# A nanobody against the copper chaperone CopZ

The nanobody covers a patch of Gelidibacter CopZ made of two loops and the strands beside them. One loop is rich in acidic side chains, and the other presents a phenylalanine next to a proline.

Target sequence: MTFISENIIPGNYGKKFTTDVDEASEQAKLEAAIMDVEGVKDVVFEKDVFPLVFTVYTNQVVDITDLQNKALELGFHVIAKEPFFPLF

Starting nanobody (VHH): QVQLVESGGGLVQAGGSLRLSCAASGSIDIIKVVGWYRQAPGKQRELVAAISRRGGTYYADSVKGRFTISRGNAKNTVYLQMNSLSVEDTAVYYCAAMVPIDLEHFRLEESYNYWGQGTQVTVSS

Here is the predicted structure of the unmutated complex.
């Protein structure tokens, strides 16, 4: 695939991820790091499920690799789940 | 370095309830996830429920709404409350602990580093 559609989230879309974060302080660090990625509008965590799930909402195209790299810098992994979905 | 001991199994009539306990000892601070597996005769082990250190839970579809996984007041104990039991729930139930979280393979036995010896649950009709 020469297109980046499989590795991106379009602007005004949501995408679910899982992560190996297991403590609240780590979650706060991951949340802050993901929010720093250009095009990320919001990040929402689902607290009561395993594995830990969060949703990234976008207002510009976001490269999923950028999200994964931010997490890896902190020592965490994120794995994309489910197709992205429109926010309308 | 972690030991897991199950208790609470036994014989119960269909429609009844049992509570299984998993007591951990040793280096319990390294445990990230505790899961309950079961293995019915002639079947492969299947993960029925799991709880992470932070309290997030997973349930297999076959047990949702009937089984509840929880932590005791002491951090070294995890419970499986099993309600509305049927003969299909008859199995050996195993407690297992995951140390490094494997996001892609958390249902696979290979992702769990420590195992108890199992406790038999038998549901009579």
């Amino acid at each position: 695939m020469t297109f980046i559609s499989e590795n991106i989230i379009p602007g005004n879309y949501g995408k679910k991820f899982t992560t190996d974060v297991d403590e609240a302080s780590e979650q706060a660090k991951l949340e802050a790091a993901i929010m720093d990625v250009e095009g990320v509008k919001d990040v929402v965590f689902e607290k009561d499920v395993f594995p830990l799930v969060f949703t990234v909402y976008t207002n510009q195209v976001v490269d999923i690799t950028d999200l994964q790299n931010k997490a890896l810098e902190l020592g965490f992994h994120v794995i994309a789940k489910e197709p992205f979905f429109p926010l309308f | 370095q972690v030991q897991l001991v199950e208790s609470g199994g036994g014989l119960v009539q269909a429609g009844g309830s049992l509570r299984l306990s998993c007591a951990a000892s040793g280096s319990i601070d390294i445990i990230k996830v505790v899961g309950w597996y079961r293995q019915a005769p002639g079947k492969q082990r299947e993960l029925v429920a799991a709880i992470s250190r932070r309290g997030g839970t997973y349930y297999a579809d076959s047990v949702k709404g009937r089984f509840t996984i929880s932590r005791g007041n002491a951090k070294n104990t995890v419970y499986l409350q099993m309600n509305s039991l049927s003969v299909e729930d008859t199995a050996v139930y195993y407690c297992a602990a995951m140390v490094p979280i494997d996001l892609e393979h958390f249902r696979l036995e290979e992702s769990y580093n420590y195992w108890g010896q199992g406790t038999q649950v038998t549901v009579s009709s």

Numbering is sequential along each chain and follows no antibody scheme. Every structure and every effect on binding described here is computed, and none is measured.

In the starting model, binder Val33, Ser52, Ile101 and Phe106 gather around target Phe50. Binder Lys32 and Arg53 form salt bridges with target Asp22 and Glu23, respectively. Each round alters the working design, meaning the best design so far, and is compared with it.

## The far end of CDR3

Round 1 makes Asn113→Asp, at a binder position with no lasting contact with CopZ. Predicted affinity is lower, and Asn113 stays. The variant cannot be placed on the target with confidence, so contacts offer no explanation.

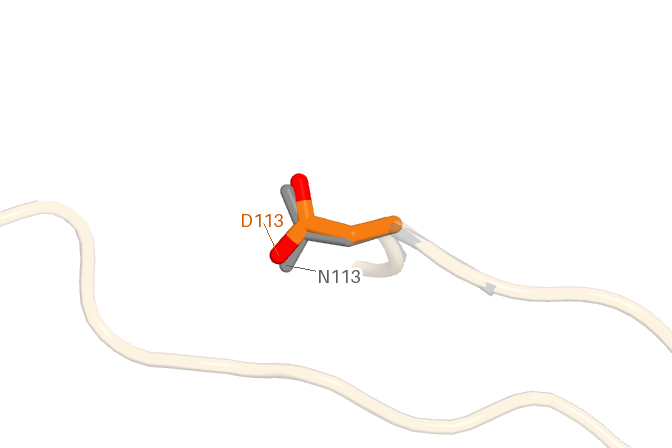
Binder Asn113→Asp laid onto the earlier pose, with the old side chain in gray and the new in orange; target residues, blue in other close-ups, are too distant to be drawn. Here and below, any dashes link polar atoms that lie close in one sampled model; the discussion ignores those that don't recur across predictions.

## CDR2 and the loop around target Phe50

Round 2 tries Ser52→Asp, where the binder's serine rests against target Phe50. The substitution is predicted to improve binding and enters the working design. Aspartate lies against the same ring, so that contact alone does not account for the gain.

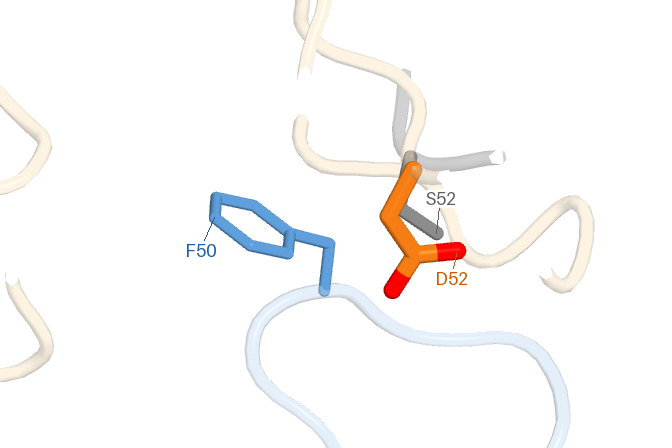
Binder Ser52→Asp beside target Phe50.

In round 3, Ala50→Met lengthens another binder side chain that touches target Phe50. Predicted affinity falls sharply, and alanine is kept. No reliable pose emerges, plausibly because the space beside the ring holds a methyl group but not a methionine.

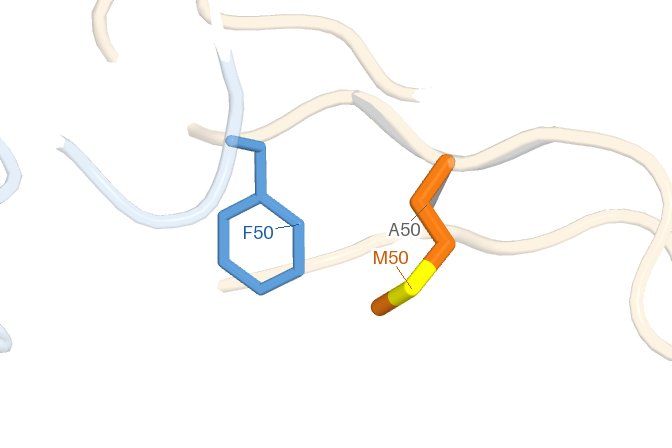
Binder Ala50→Met laid onto the earlier pose, with target Phe50.

Round 4 makes Gly56→Val. This binder glycine only grazes the target loop from Lys47 to Phe50. The variant comes out far behind in the prediction and is dropped. Its placement is uncertain; valine may crowd the target loop, or CDR2 may need backbone angles that glycine adopts more easily.

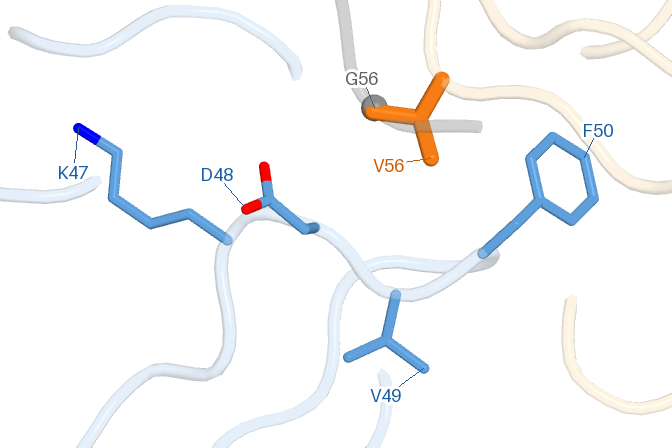
Binder Gly56→Val with target Lys47, Asp48, Val49 and Phe50.

Round 5 tests Thr57→Ser, at a binder residue whose backbone hydrogen-bonds to the backbone of target Asp48 and Phe50. The change is predicted to be neutral, and threonine remains. Serine makes the same bonds, which suggests that threonine's methyl group adds little.

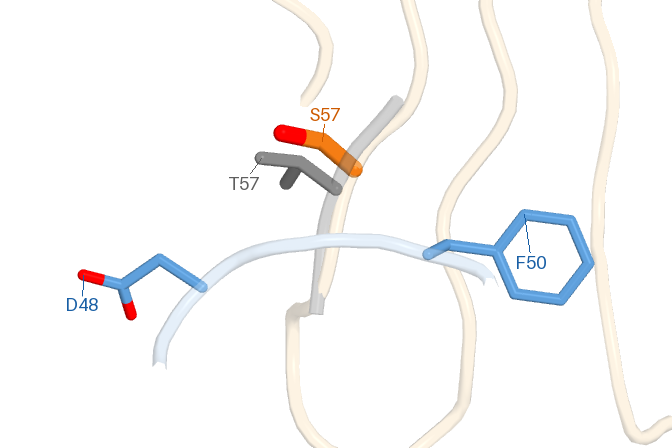
Binder Thr57→Ser with target Asp48 and Phe50.

Round 6 puts Thr57→Val at the same backbone-paired position. Predicted affinity hardly moves, so the working design is unchanged. The hydrogen bonds persist, although binder Leu103 loses touch with target Thr18. The hydroxyl seems as dispensable as the methyl, as expected if this residue binds through its main chain.

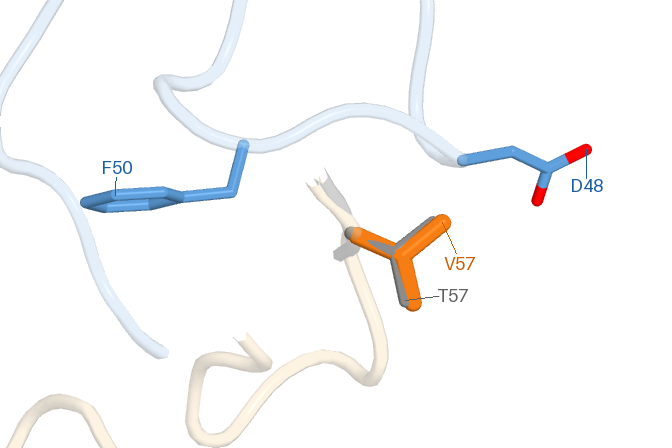
Binder Thr57→Val with target Asp48 and Phe50.

## CDR3 and CDR2 around the two target loops

Round 7 introduces Pro100→Lys in CDR3, where the proline makes no persistent contact with the target. Predicted affinity rises, and Lys100 joins Asp52 in the working design. The lysine has no regular partner either, so direct contacts do not explain the result. Its positive charge may suit the acidic target at a distance, or removing proline may let CDR3 settle differently.

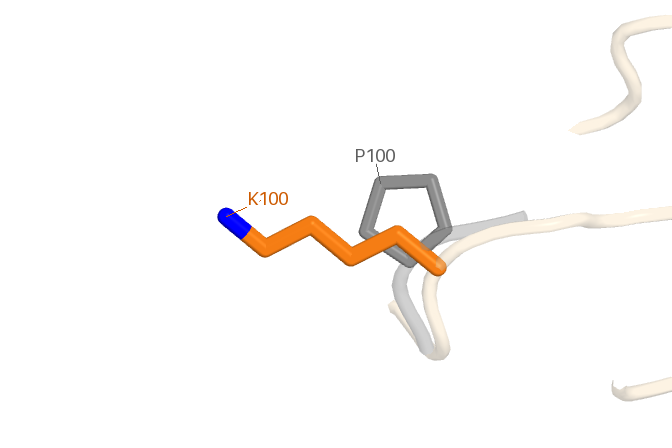
Binder Pro100→Lys, with no target residue near enough to be drawn.

Round 8 repeats Thr57→Ser, now with Lys100 present, at the residue paired with target Asp48 and Phe50. The two designs come out about level in the prediction, and Thr57 stays. The backbone bonds again survive, apparently indifferent to this small change.

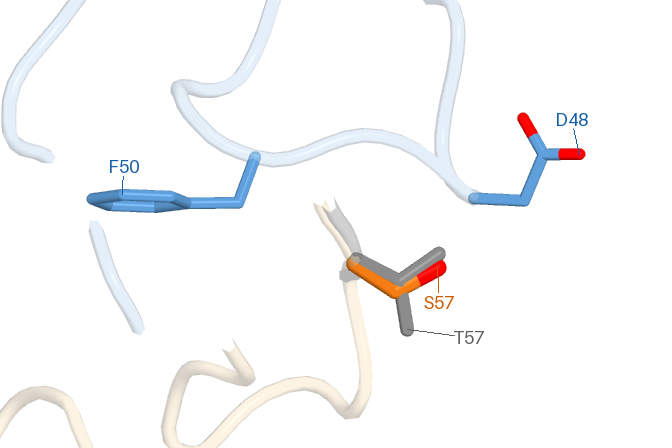
Binder Thr57→Ser next to target Asp48 and Phe50.

Round 9 swaps neighbouring binder charges with Asp52→Arg + Arg53→Asp. Asp52 lies against target Phe50, and Arg53 is the salt-bridge partner of target Glu23. The pair is predicted to be strongly deleterious and is discarded. No dependable pose results. Arginine may be too large at position 52, and aspartate at 53 may repel the acidic loop, but the two effects cannot be separated.

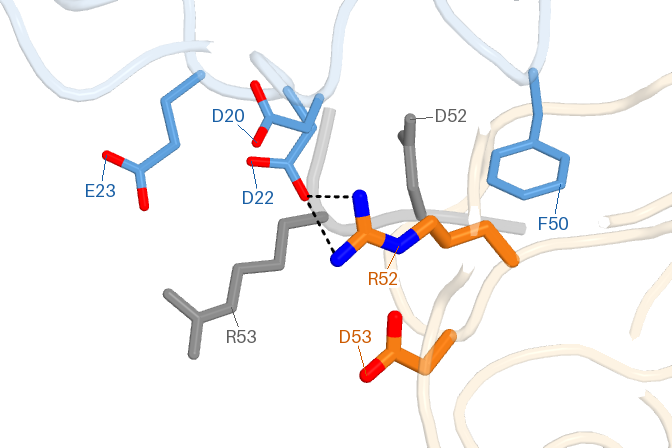
Binder Asp52→Arg + Arg53→Asp with target Asp20, Asp22, Glu23 and Phe50.

In round 10, Ile101→Met replaces a binder side chain that touches target Asp20 and Phe50. It is predicted to impair binding, so isoleucine is retained. Methionine reaches the same residues, and binder Tyr58 settles against Phe50. The contacts show no obvious loss, but a flexible, unbranched chain may fill this space less snugly.

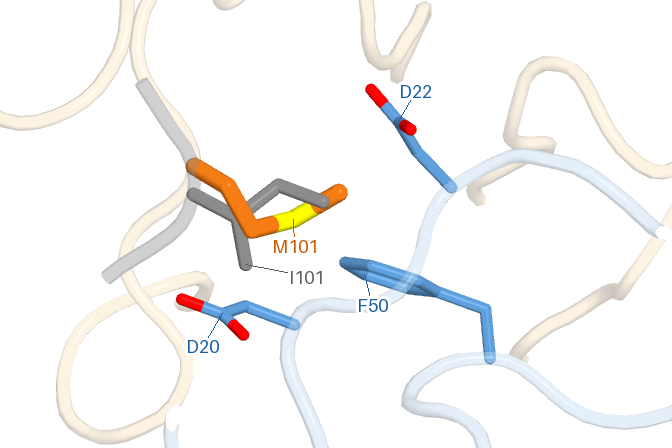
Binder Ile101→Met with target Asp20, Asp22 and Phe50.

Round 11 makes Asp52→Glu, extending the binder's acidic side chain beside target Phe50 by one carbon. Predicted affinity falls, and the working design keeps Asp52. Glutamate still meets Phe50, but binder Arg54 rearranges. It gains a hydrogen bond to target Gln27 while losing those to the backbone of Lys47 and Val49, along with its contact with Leu52. Since the charge is unchanged, the extra length probably disturbs the arginine.

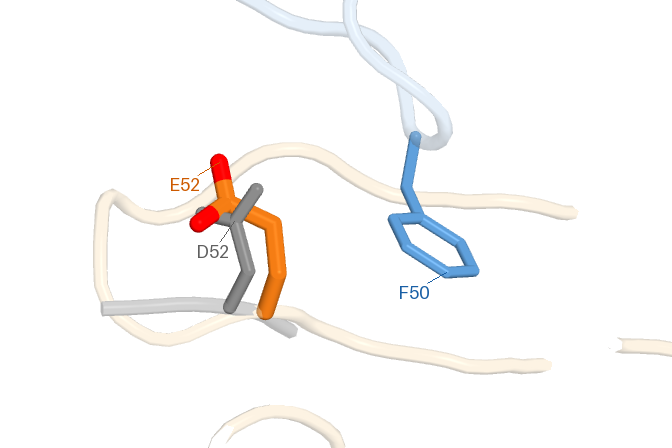
Binder Asp52→Glu beside target Phe50.

## Aromatic side chains at the rim

Round 12 tries His105→Tyr, at a CDR3 position with no stable hold on CopZ. Predicted affinity is about the same, and histidine stays. Tyrosine finds no partner either, so the target probably senses little of this side chain.

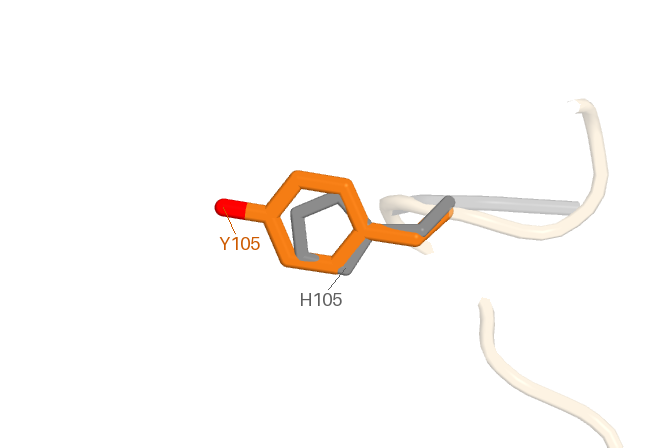
Binder His105→Tyr, with no target residue close enough to show.

Round 13 makes Tyr58→Phe, removing the hydroxyl from a binder residue that only brushes target Phe50. The substitution is predicted to be neutral and is not carried forward. Phenylalanine sits more fully against Phe50, but the closer contact appears to bring no net benefit.

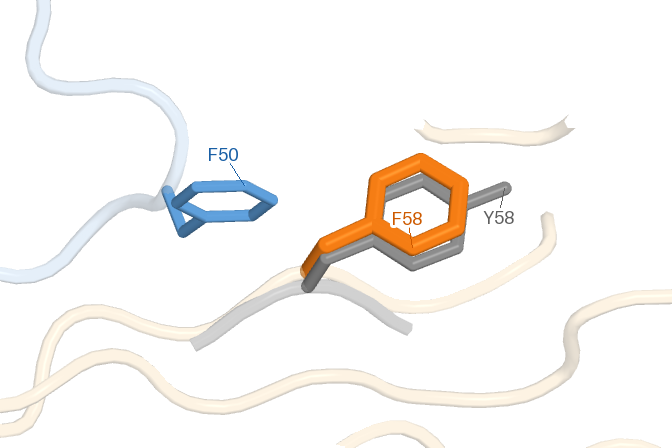
Binder Tyr58→Phe beside target Phe50.

## The CDR2 turn and the middle of CDR3

Round 14 revisits Gly56→Val, with Lys100 now in the binder. The glycine still skims target Lys47 through Phe50. Predicted affinity is much lower, and Gly56 remains. As in round 4, no convincing pose is found, which supports the idea that this turn cannot accommodate a branched side chain.

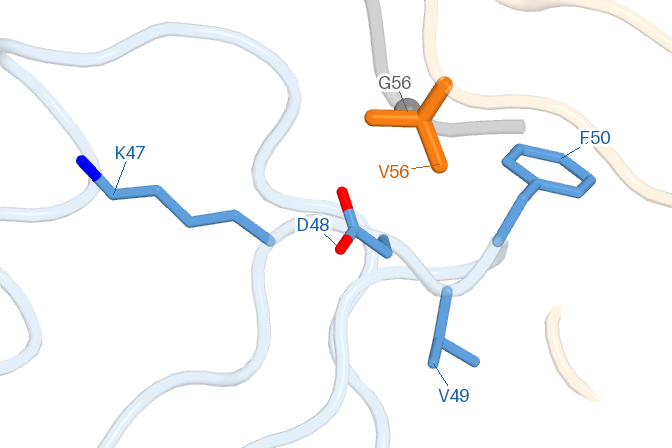
Binder Gly56→Val by the target loop from Lys47 to Phe50.

Round 15 tests Leu103→Tyr. The binder's leucine lies across target Thr18, Thr19, Asp20, Pro51 and Ile79. The change is predicted to impair binding severely and is set aside. Tyrosine keeps all these contacts except Thr18, and binder Ile101 gains one with target Asp22. Such modest shifts hardly explain so large a loss, though the bulky ring may fit poorly against the strands.

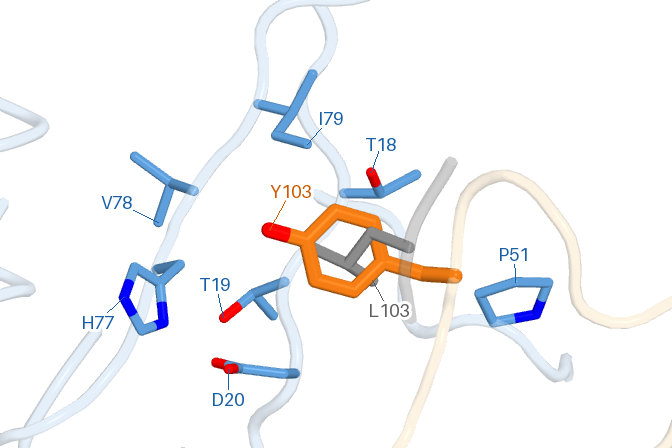
Binder Leu103→Tyr with target residues including Thr18, Thr19, Asp20, Pro51 and Ile79.

Round 16 makes Arg54→Tyr. The binder's arginine rests against target Asp22 and Leu52 and hydrogen-bonds to the backbone of Lys47 and Val49. Predicted affinity falls steeply, so Arg54 stays. The variant has no trustworthy pose. A rigid ring probably cannot reproduce arginine's flexible reach or its array of hydrogen-bond donors.

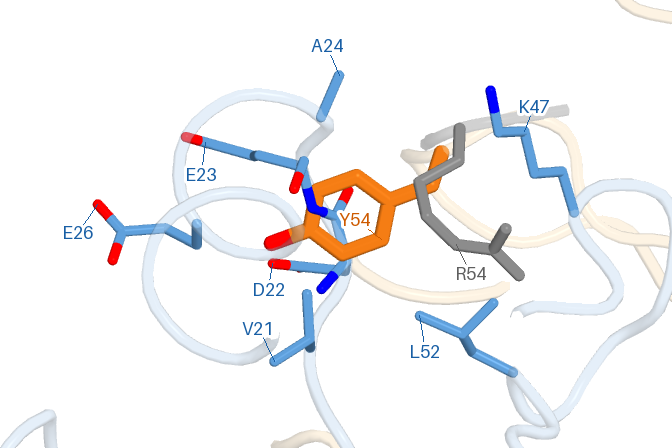
Binder Arg54→Tyr laid onto the earlier pose, with target residues including Asp22, Glu23, Lys47 and Leu52.

In round 17, Ile101→Thr changes the binder residue lying against target Asp20 and Phe50. The variant comes out behind in the prediction and is not kept. Threonine touches both residues but offers less nonpolar surface. Together with the methionine result, this suggests that both the shape and the hydrophobic bulk of isoleucine matter.

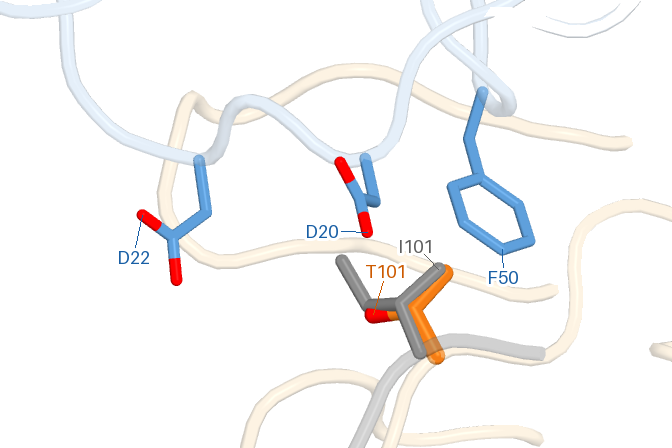
Binder Ile101→Thr with target Asp20, Asp22 and Phe50.

Round 18 combines Asp52→Ser + Leu103→Pro. Binder Asp52 touches target Phe50, while Leu103 spans target Thr18, Thr19, Asp20, Pro51 and Ile79. The pair comes out ahead in the prediction, and both substitutions enter the working design.

Pro103 covers a smaller patch, target Thr19, Asp20 and Pro51. Ser52 stays against Phe50 and now hydrogen-bonds to target Asp22. Binder Arg54 adds hydrogen bonds with Asp22, involving the backbone of each residue, and leans on target Lys47. Meanwhile the salt bridges of binder Lys32 and Arg53 disappear, as does the contact of binder Ala50 with Phe50. A compact, rigid proline may let the nanobody reseat around Asp22, but neither substitution is tested alone in this background, so the gain belongs to the pair.

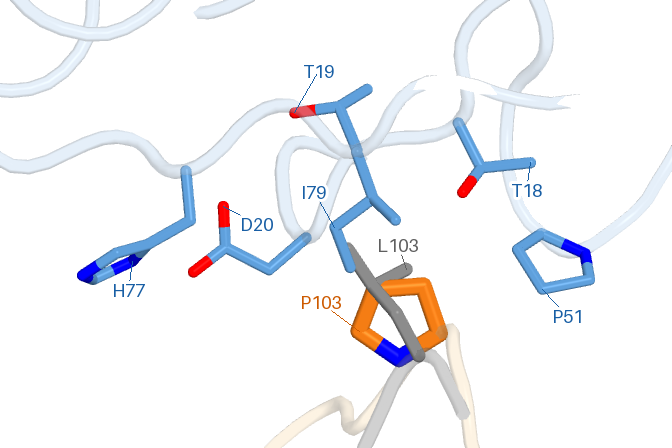
Binder Leu103→Pro with target Thr18, Thr19, Asp20, Pro51, His77 and Ile79.

Round 19 tries Arg54→Val. The binder's arginine now hydrogen-bonds with target Asp22, Gln27 and the backbone of Lys47, and also lies against Leu52. The substitution is predicted to be deleterious, and arginine is retained. Valine touches only target Asp22 and Glu23. The salt bridges of binder Lys32 and Arg53 return, while Ser52 loses its bond to Asp22. The restored bridges apparently do not make up for the arginine's network.

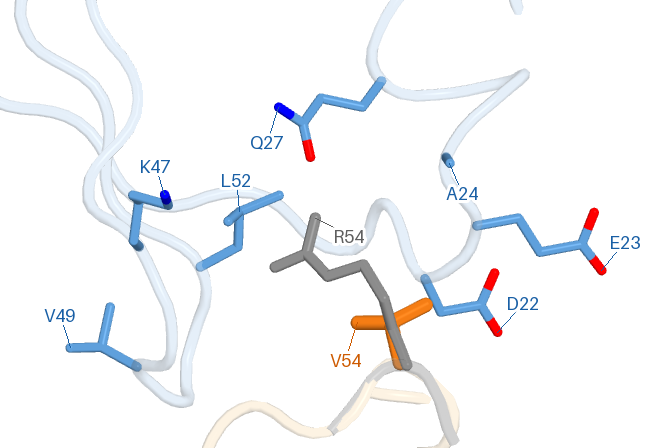
Binder Arg54→Val with target residues including Asp22, Glu23, Gln27, Lys47 and Leu52.

## The whole interface

The best design is the one from round 18: QVQLVESGGGLVQAGGSLRLSCAASGSIDIIKVVGWYRQAPGKQRELVAAISRRGGTYYADSVKGRFTISRGNAKNTVYLQMNSLSVEDTAVYYCAAMVKIDPEHFRLEESYNYWGQGTQVTVSS

Because position 52 has returned to serine, it differs from the start only by Pro100→Lys + Leu103→Pro. Its predicted affinity is much higher than that of the starting nanobody, and its interface is modelled with moderate confidence.

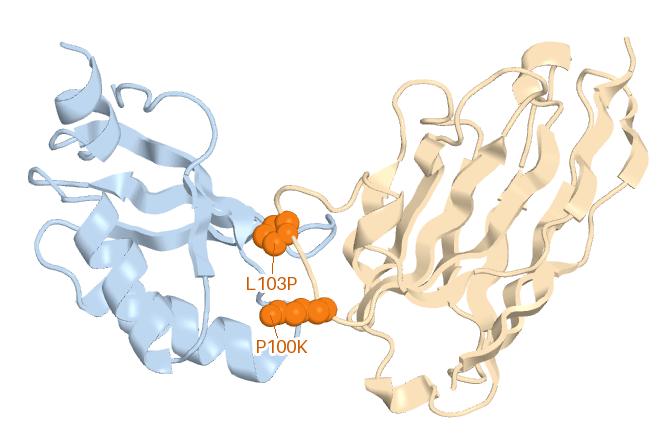
The whole final complex, with CopZ in pale blue, the nanobody in pale orange and the side chains of binder Lys100 and Pro103 as orange spheres.

The predictions favor a binder that surrounds target Phe50 with mostly nonpolar side chains, here Val33, Tyr58, Ile101 and Phe106, and meets target Asp22 with hydrogen bonds, here from Ser52 and Arg54. Binder position 54 does best with arginine, which reaches both target loops, and position 101 with the branched, hydrophobic isoleucine. Position 57 pairs through its backbone and accepts threonine, serine or valine, while position 58 takes tyrosine or phenylalanine.

Close to the Phe50 loop, the predictions favor small binder residues: alanine at 50, serine or aspartate at 52, and glycine at 56. In CDR3 they favor lysine over proline at 100, despite its lack of a steady contact, and an aliphatic residue at 103, with proline alongside Ser52 the best combination tried. They argue against added bulk at 50 or 56, glutamate at 52, tyrosine at 103, aspartate at 113, swapping the charges of Asp52 and Arg53, and giving up Arg54 or Ile101.